Design review of a minibinder against a UTRA domain-containing protein

The target was a UTRA domain-containing protein from Gammaproteobacteria.

Target sequence: MLRTRVGAPAKAAAALGLAEGDEVIKLRRLRLLNGSPVSLETTYIPPRFLPEPAELEHSLYALWQSRGIVPEDKHFLLKAVSCSDEVAELLNVPCGAPLLHIIQTSRNAQGEALEFSDILCRSDVYEFEVNG

Starting binder sequence: DDDKDVLIVPVDAEAENLTEKEIAKFLLSLAEKYKEEAKEKGKKRLIIFVYLNGEEYEVTANIKNGIIDIYL

The predicted pose of the binder on its target:
């Protein structure tokens, strides 16, 4: 369910500096733009940075800003992946469709990990631009 | 709470065993329906709280930019 407390999976635990199975808040969000599904995001947050998950009605970052929690350091890992059957149904794309897979970790000024996000994006509507 | 920029809609519904895709389609249909009411009332945002078969779901829509978020 939405905004549930779960045991951290191995990848999220490692990124968050937690042990596998430690309690985290899980958010799962399907985003649509103009009626079309564009991305599916799963985000894990240590409970100390989201003690009241029901308050997340607008924006995690807006809530953090109001509480003085500032995401200063963001790390992105990008991959191309083939869409699984389950994700294909939600994104309304063919099974096996290419997706942009974005793994994001955000940290505060003290180096504490605030979130671990696993984002699957339709590659036909997303462009990721990097300036070197 | 009477936030004049937000339309808040509670929905209570029951349906036979729905897949996650069918749940998402239902939630999207509610967003599309109430998005028009939000526009007519001059609201900037829509929040729908949905109890479907006793489980809680949420849908949000930003009227200006056309983004709909379904929390599964």
């Amino acid at each position: 369910m939405l905004r549930t407390r779960v045991g951290a999976p191995a990848k999220a635990a490692a990124a968050l500096g937690l042990a596998e199975g430690d309690e985290v808040i899980k958010l799962r969000r399907l985003r649509l733009l103009n009626g079309s599904p564009v991305s599916l995001e799963t985000t894990y947050i240590p409970p100390r940075f989201l003690p009241e998950p029901a308050e997340l009605e607008h924006s995690l970052y807006a809530l953090w800003q109001s509480r003085g929690i500032v995401p200063e350091d963001k790390h992105f890992l990008l991959k191309a992946v083939s869409c699984s059957d389950e994700v294909a149904e939600l994104l309304n794309v063919p099974c096996g469709a290419p997706l942009l897979h974005i793994i994001q970790t955000s940290r505060n000024a003290q180096g504490e990990a605030l979130e671990f996000s696993d984002i699957l994006c339709r590659s036909d509507v997303y462009e990721f631009e990097v300036n070197g | 709470d009477d936030d004049k920029d937000v339309l808040i809609v509670p929905v209570d519904a029951e349906a036979e065993n729905l897949t996650e895709k069918e749940i998402a389609k239902f939630l999207l249909s509610l967003a599309e329906k109430y998005k028009e009411e939000a526009k007519e009332k001059g609201k900037k945002r829509l929040i729908i709280f949905v109890y479907l078969n006793g489980e809680e779901y949420e849908v949000t829509a930003n009227i200006k930019n056309g983004i709909i978020d379904i929390y599964l």

Every structure and binding outcome described here was predicted by computation, and none was measured.

Round 1 introduced p.Arg45Ile/p.Asn65Gly/p.Ile70Ala/p.Tyr71Leu, and the modelled interface deteriorated sharply. In the starting binder, Arg45 hydrogen-bonded to target Glu57 and His58, Ile70 rested against target Leu32, and Tyr71 against target Leu2 and Arg29. The variant had no reliable placement. Removing these side chains together may have cost too much support, though no single substitution could be blamed.

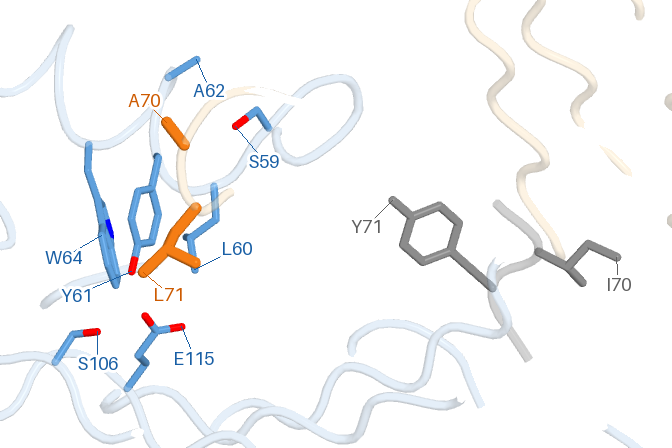
Binder p.Tyr71Leu and p.Ile70Ala, laid onto the earlier pose, with target Leu60, Tyr61 and Trp64; old side chains are gray, new ones orange and target residues blue. Here and below, any dashes link polar atoms that lie close in one sampled model; the discussion ignores those that don't recur across predictions.

In round 2, p.Glu55Arg/p.Glu56Asp/p.Asn62Thr/p.Gly66Ile sent computed binding far down. Binder Glu55 had lain against target Met1, and Gly66 had shared a backbone hydrogen bond with target Asn34. No dependable complex emerged, leaving the cause unresolved.

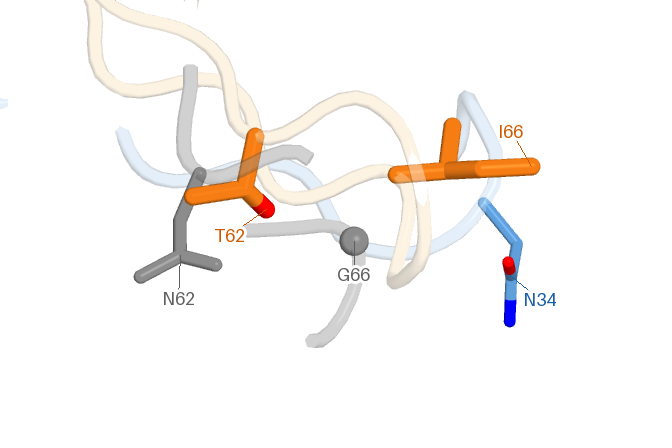
Binder p.Gly66Ile and p.Asn62Thr, with target Asn34.

Round 3 tested p.Glu20Arg, which underperformed in silico. Glu20, on the binder's helix, had formed a salt bridge with target Arg28 and touched target Leu90. Arginine instead put a positive charge beside Arg28, probably turning attraction into repulsion. Binder Gly66 also lost its backbone bond to target Asn34.

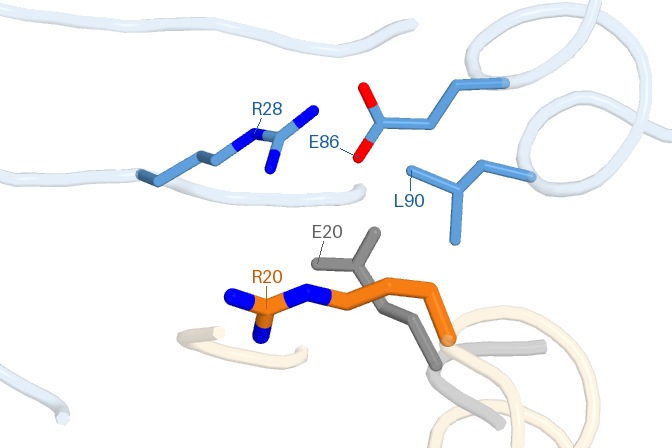
Binder p.Glu20Arg, with target Arg28, Glu86 and Leu90.

With p.Leu28Val in round 4, the modelled interface improved, and this variant replaced the starting design as the incumbent. Both side chains at this helix position met target Leu32, while binder Ile70 stopped packing there after the change. The shorter valine may have fitted more comfortably, but the contacts did not explain the gain.

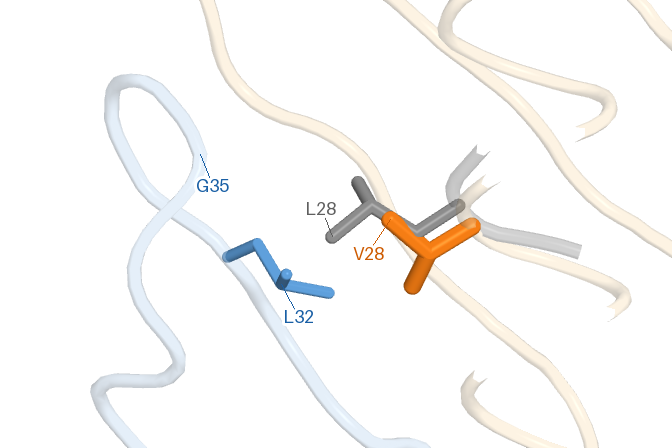
Binder p.Leu28Val, with target Leu32 and Gly35.

Round 5 combined p.Ile47Thr/p.Glu55Tyr/p.Glu56Ile/p.Asn62Gln and underperformed the incumbent badly in silico. Binder Ile47 had leaned on target Glu57, while Glu55 and Glu56, in the third strand, engaged target Met1 and the backbone of Leu2. The variant could not be positioned with confidence. Replacing neighbouring acids with hydrophobic residues may have disturbed the fit at the target's N-terminus.

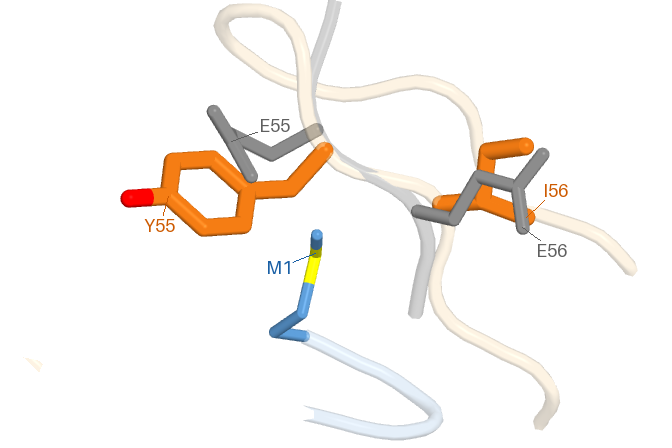
Binder p.Glu56Ile and p.Glu55Tyr, laid onto the earlier pose, with target Met1.

Computed binding fell steeply in round 6, with p.Glu20Met/p.Arg45Tyr/p.Phe49Leu/p.Leu72Glu. Binder Glu20 and the C-terminal Leu72 had both engaged target Arg28, through a salt bridge and through backbone bonding and packing, respectively. Losing that acid and that hydrophobic side chain could have undermined the site, but without a trustworthy pose this remained a guess.

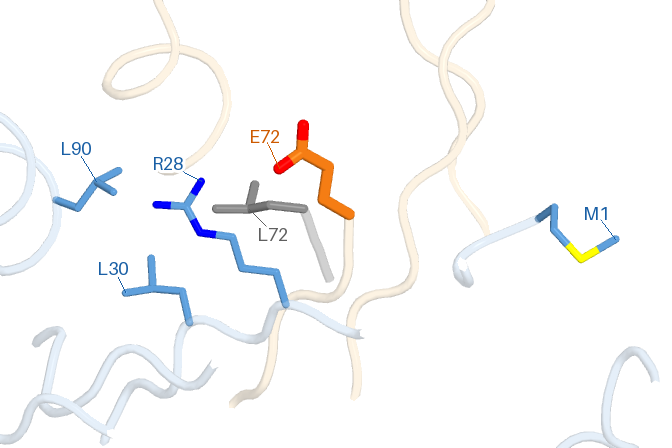
Binder p.Leu72Glu, with target Met1, Arg28, Leu30 and Leu90.

For round 7, the substitutions were p.Asp69Asn/p.Leu72Thr, and the modelled interface deteriorated severely. Asp69, in the binder's fourth strand, had formed salt bridges with target Arg29 and Arg31. Asparagine has a similar shape but no charge, and threonine offers less nonpolar surface than Leu72 had presented to target Arg28. Either loss might explain why no convincing pose was found.

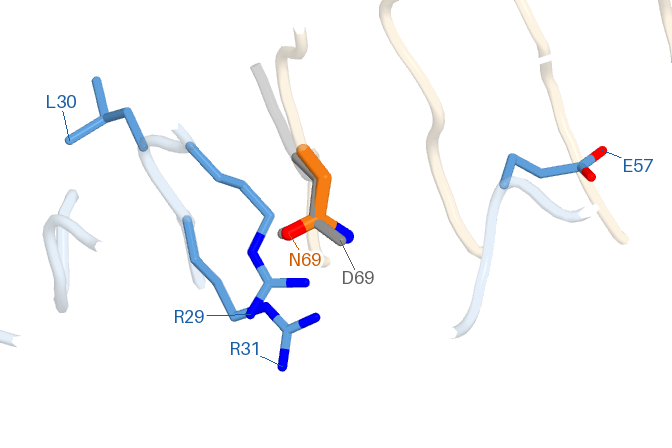
Binder p.Asp69Asn, laid onto the earlier pose, with target Arg29, Leu30 and Arg31.

Round 8 brought p.Ile47Thr/p.Glu58Leu, which raised computed binding and became the incumbent. Binder Glu58 had touched target Leu2, whereas leucine reached both Leu2 and Leu56, a reasonable match for these nonpolar side chains. In the second strand, Thr47 only grazed target Glu57, where isoleucine had packed. The gain could not be divided between the substitutions.

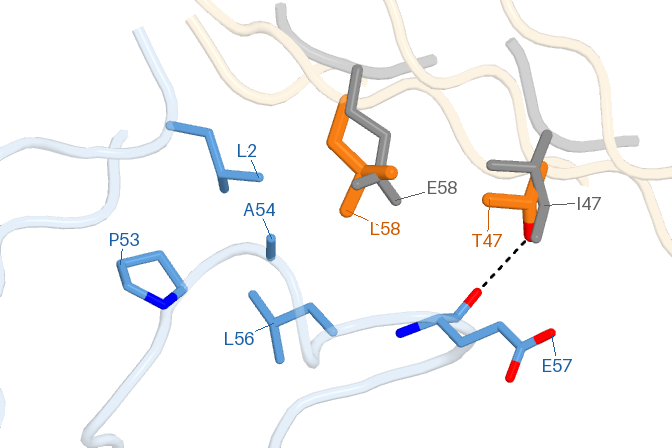
Binder p.Glu58Leu and p.Ile47Thr, with target Leu2, Leu56 and Glu57.

In round 9, p.Asp1Ser/p.Lys4Pro/p.Phe26Tyr/p.Glu56Asp outperformed the incumbent in silico and was carried forward. Binder Asp56 kept the backbone bond to target Leu2 and formed a salt bridge with target Arg3, which the longer glutamate had merely rested against. Ser1 gained a backbone hydrogen bond to target Glu57, while positions 4 and 26 still made no lasting contact. The new polar interactions plausibly helped, although neither was tested alone.

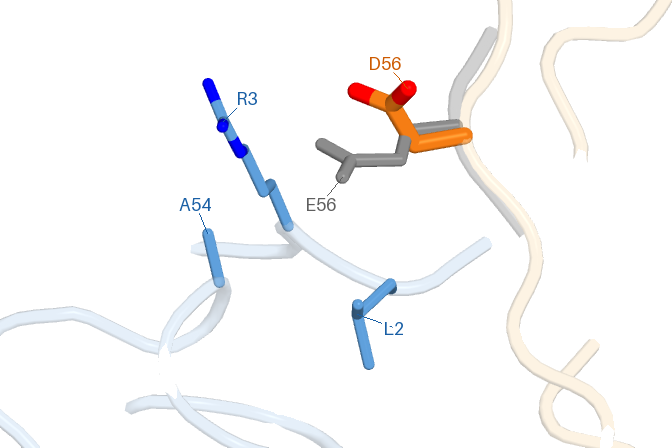
Binder p.Glu56Asp, with target Leu2, Arg3 and Ala54.

Round 10 made the reversions p.Val28Leu/p.Thr47Ile, and computed binding went down. In the incumbent, binder Thr47 now hydrogen-bonded to the backbone of target Glu57; isoleucine, lacking a hydroxyl, could only pack there. Binder Leu28 still met target Leu32, and Ile70 regained its contact with that residue, but the bridge from binder Asp56 to target Arg3 disappeared. The lost polar interactions may have outweighed the added packing.

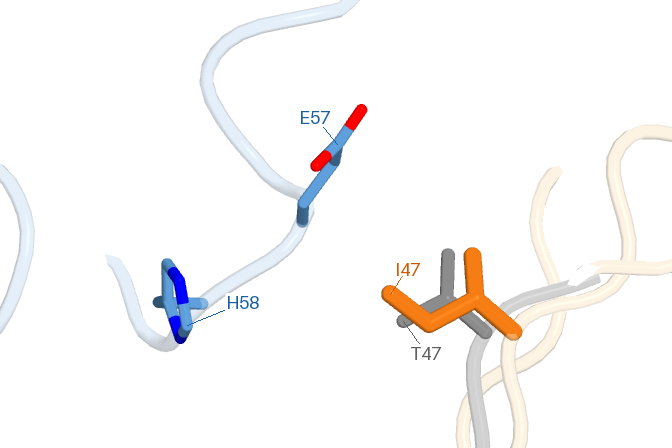
Binder p.Thr47Ile, with target Glu57 and His58.

The substitution in round 11 was p.Leu72Gly, and the modelled interface deteriorated greatly. Glycine kept the backbone bond to target Arg28 but lost the one to Met1, along with leucine's packing against target Leu90. Binder Glu55 and Tyr57 also let go of target Met1. The leucine side chain therefore seemed to anchor the binder's C-terminus and help hold the target's N-terminus in place.

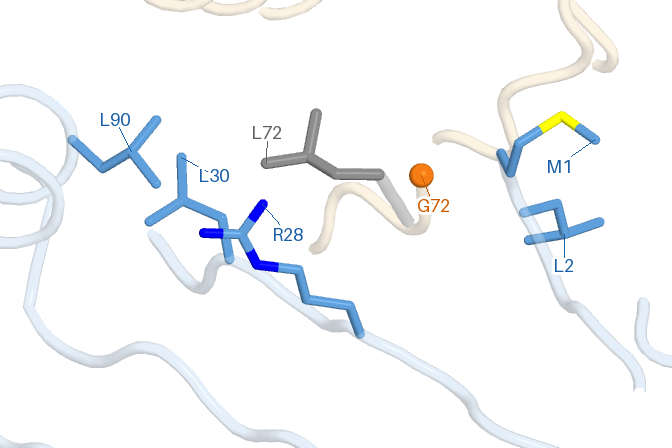
Binder p.Leu72Gly, with target Met1, Arg28 and Leu90.

Round 12 tried p.Ile70Trp, which underperformed by a wide margin in silico. Binder Ile70 had paired through its backbone with target Leu30, in the middle of the strand-to-strand contact. The variant had no credible placement, perhaps because the bulky indole could not fit while the strands stayed paired.

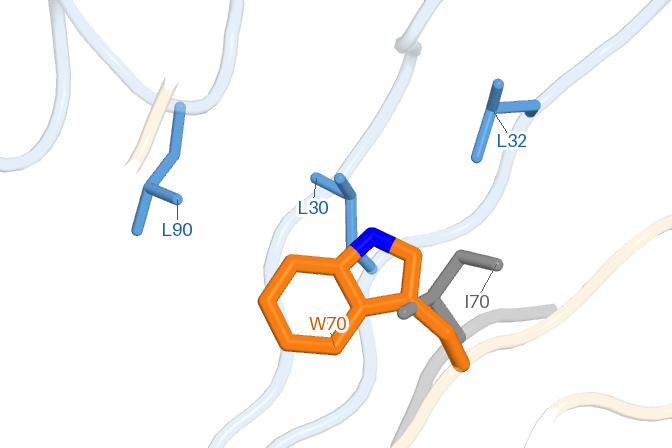
Binder p.Ile70Trp, with target Leu30, Leu32 and Leu90.

After p.Leu58Thr in round 13, computed binding was essentially unchanged, and the incumbent stayed. Binder Leu58 had covered target Leu2, Leu56 and Glu57, while threonine only brushed Leu56. Packing on target Met1 and the bridge to target Arg3 also vanished, although binder Leu72 regained contact with target Arg28. These contacts were evidently not all essential, which cautioned against crediting leucine's packing alone for the gain in round 8.

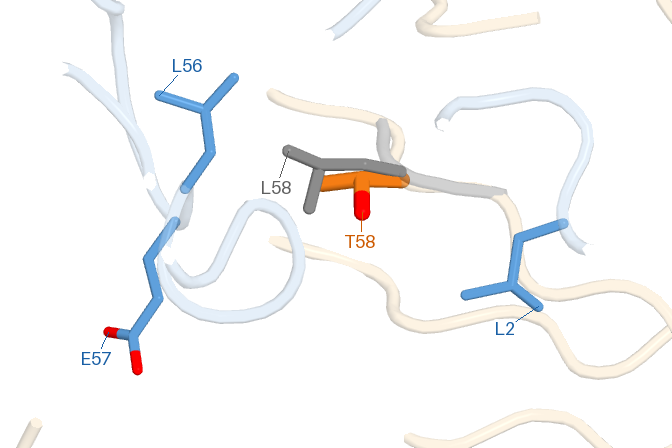
Binder p.Leu58Thr, with target Leu2, Leu56 and Glu57.

Round 14, p.Glu20Asp/p.Thr60Val, performed about level with the incumbent in silico and was not kept. Binder Asp20 preserved the salt bridge to target Arg28 and remained near the like-charged Glu86, but no longer reached Leu90. Binder Val60, like threonine, hardly met target Glu57 and His58. Charge appeared to matter more than length at position 20.

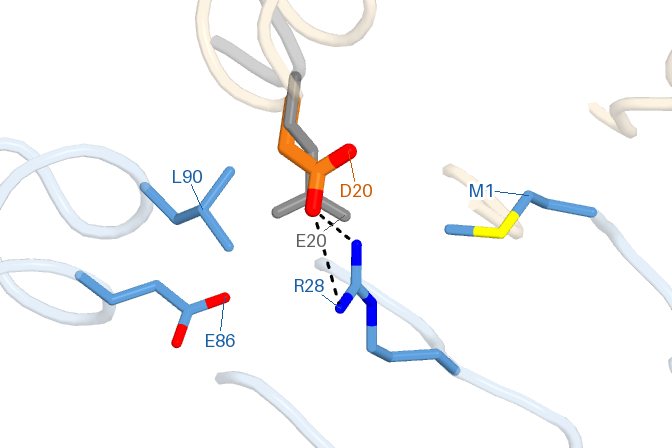
Binder p.Glu20Asp, with target Arg28, Glu86 and Leu90.

With p.Glu20Leu/p.Tyr57Leu/p.Leu58Phe/p.Leu72Lys in round 15, computed binding dropped heavily. Binder Leu20 traded the salt bridge to target Arg28 for packing on Leu30, while Lys72 lost hold of target Met1 and Leu90. Binder Leu57 moved from target Met1 to Leu2 and Glu55, Phe58 scarcely reached Leu2, and Asp56 lost its backbone bond there. The new contacts apparently could not compensate for disruption around target Arg28 and the N-terminus.

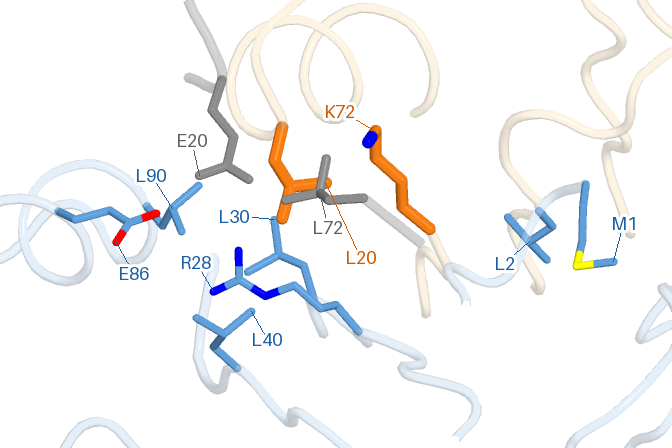
Binder p.Leu72Lys and p.Glu20Leu, with target Met1, Arg28, Leu30 and Leu90.

In round 16, p.Ser1Tyr/p.Phe49His/p.Tyr71Gln/p.Leu72Arg made the modelled interface deteriorate drastically. Binder positions 1 and 49 both lost contact with target Glu57. Binder Tyr71 had nestled against target Leu2, Arg29 and Leu56, whereas glutamine only skimmed the surface. Binder Arg72 placed a like charge beside target Arg28, whose bridge with binder Glu20 broke. Repulsion and lost aromatic packing may both have contributed.

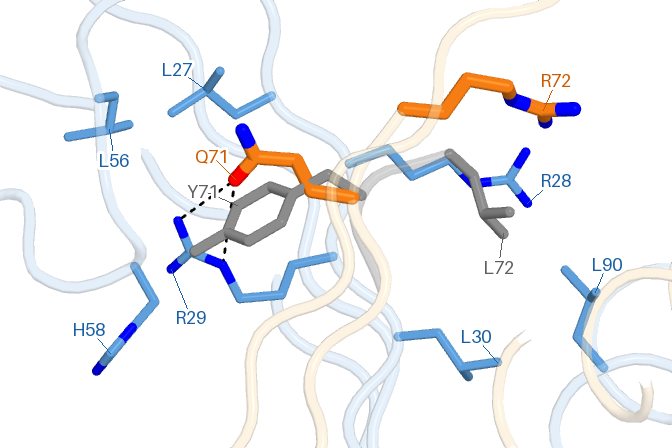
Binder p.Tyr71Gln and p.Leu72Arg, with target Arg28, Arg29, Leu56 and Leu90.

Round 17 applied p.Val28Gln/p.Thr47Ile/p.Gly54Asn/p.Gly66Ile, and the variant underperformed in silico. Binder Gln28 added a hydrogen bond to the backbone of target Gly35, and Ile66 added packing on target Leu33 and Asn34; position 54 stayed out of contact. However, binder Ile47 and Phe49 no longer engaged target Glu57, and the bridge to target Arg3 was lost. As in round 10, removing the Thr47 hydroxyl accompanied a decline, though other substitutions again came with it.

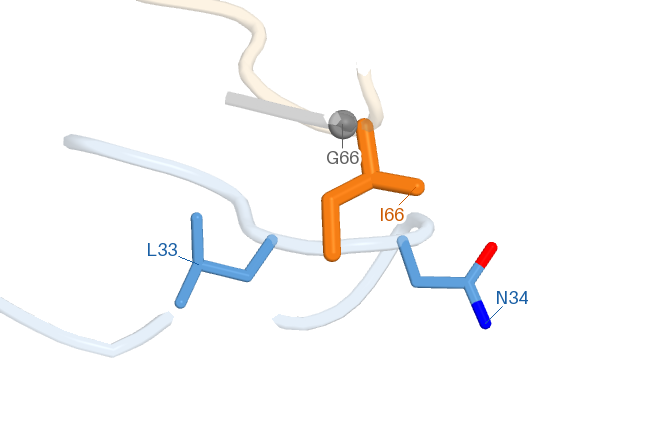
Binder p.Gly66Ile, with target Leu33 and Asn34.

Computed binding declined with p.Asp3Ala in round 18. Neither side chain at this binder loop position contacted the target consistently. Binder Asp56 lost its bridge to target Arg3, but that had been tolerated in round 13, so the contacts left this result unexplained.

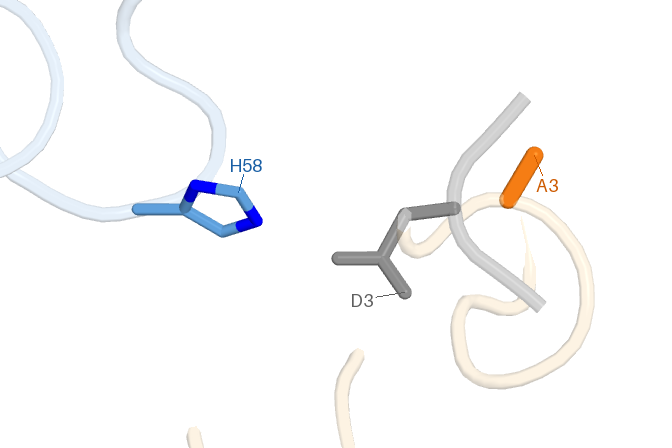
Binder p.Asp3Ala, with target His58.

Round 19 paired p.Ile68Glu/p.Ile70Trp, and the modelled interface deteriorated markedly. Binder Ile68 had both backbone-bonded to and packed against target Leu32, whereas glutamate made no stable contact. The binder shifted, with Trp70 leaving target Leu30 for Leu33 and Tyr126, and Asp56 releasing target Leu2 and Arg3. A charge beside a hydrophobic partner, together with the oversized ring, probably displaced the strand pairing.

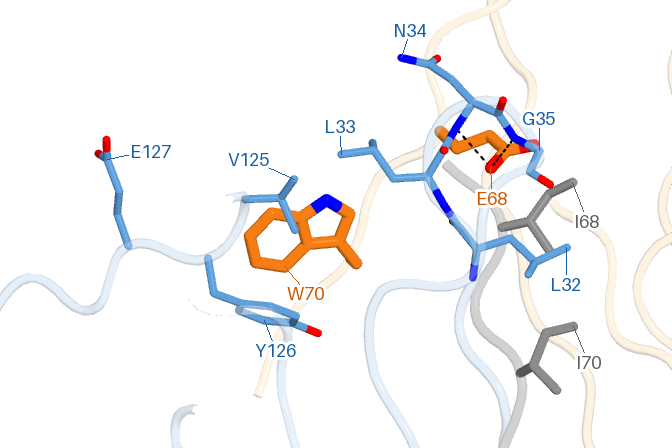
Binder p.Ile70Trp and p.Ile68Glu, with the old binder laid onto the new pose, beside target Leu32, Leu33 and Tyr126.

The best design was the incumbent from round 9, carrying p.Asp1Ser/p.Lys4Pro/p.Phe26Tyr/p.Leu28Val/p.Ile47Thr/p.Glu56Asp/p.Glu58Leu. It far outperformed the starting binder in silico, and its interface was predicted with confidence.

Final binder sequence: SDDPDVLIVPVDAEAENLTEKEIAKYLVSLAEKYKEEAKEKGKKRLTIFVYLNGEDYLVTANIKNGIIDIYL

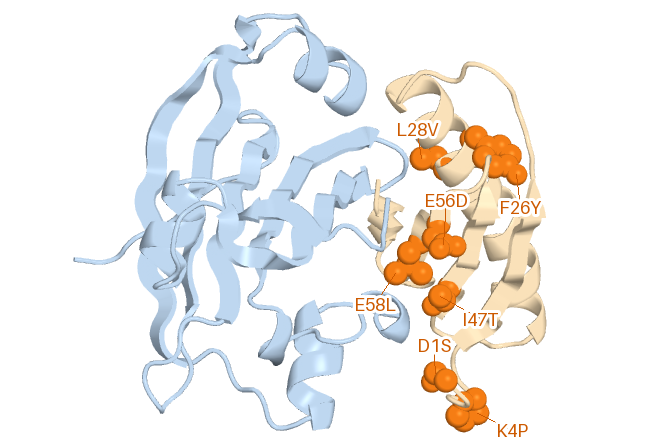
The final complex, with the target pale blue, the binder pale orange and side chains that differ from the start as orange spheres.

Overall, the predictions favored a binder whose residues 66 to 72 paired through the backbone with target Asn34, Leu32, Leu30 and Arg28. Along that stretch, the clearest preferences were for leucine at 72, facing target Leu90, and isoleucine over tryptophan at 70. Combined substitutions also pointed to a hydrophobic residue at 68 against target Leu32, an acid at 69 for target Arg29 and Arg31, and an aromatic at 71 over target Leu2 and Leu56.

On the binder's helix, the predictions favored either acid at 20, opposite target Arg28, and valine over leucine at 28. Support was less direct for threonine at 47, bonding to the backbone of target Glu57, and aspartate at 56, beside target Leu2 and Arg3. Binder position 58 accepted leucine or threonine, and Asp3 was worth keeping despite its lack of contact. The changes to avoid were positive charge near target Arg28, loss of the terminal leucine, and bulk or charge at the paired strand's hydrophobic positions.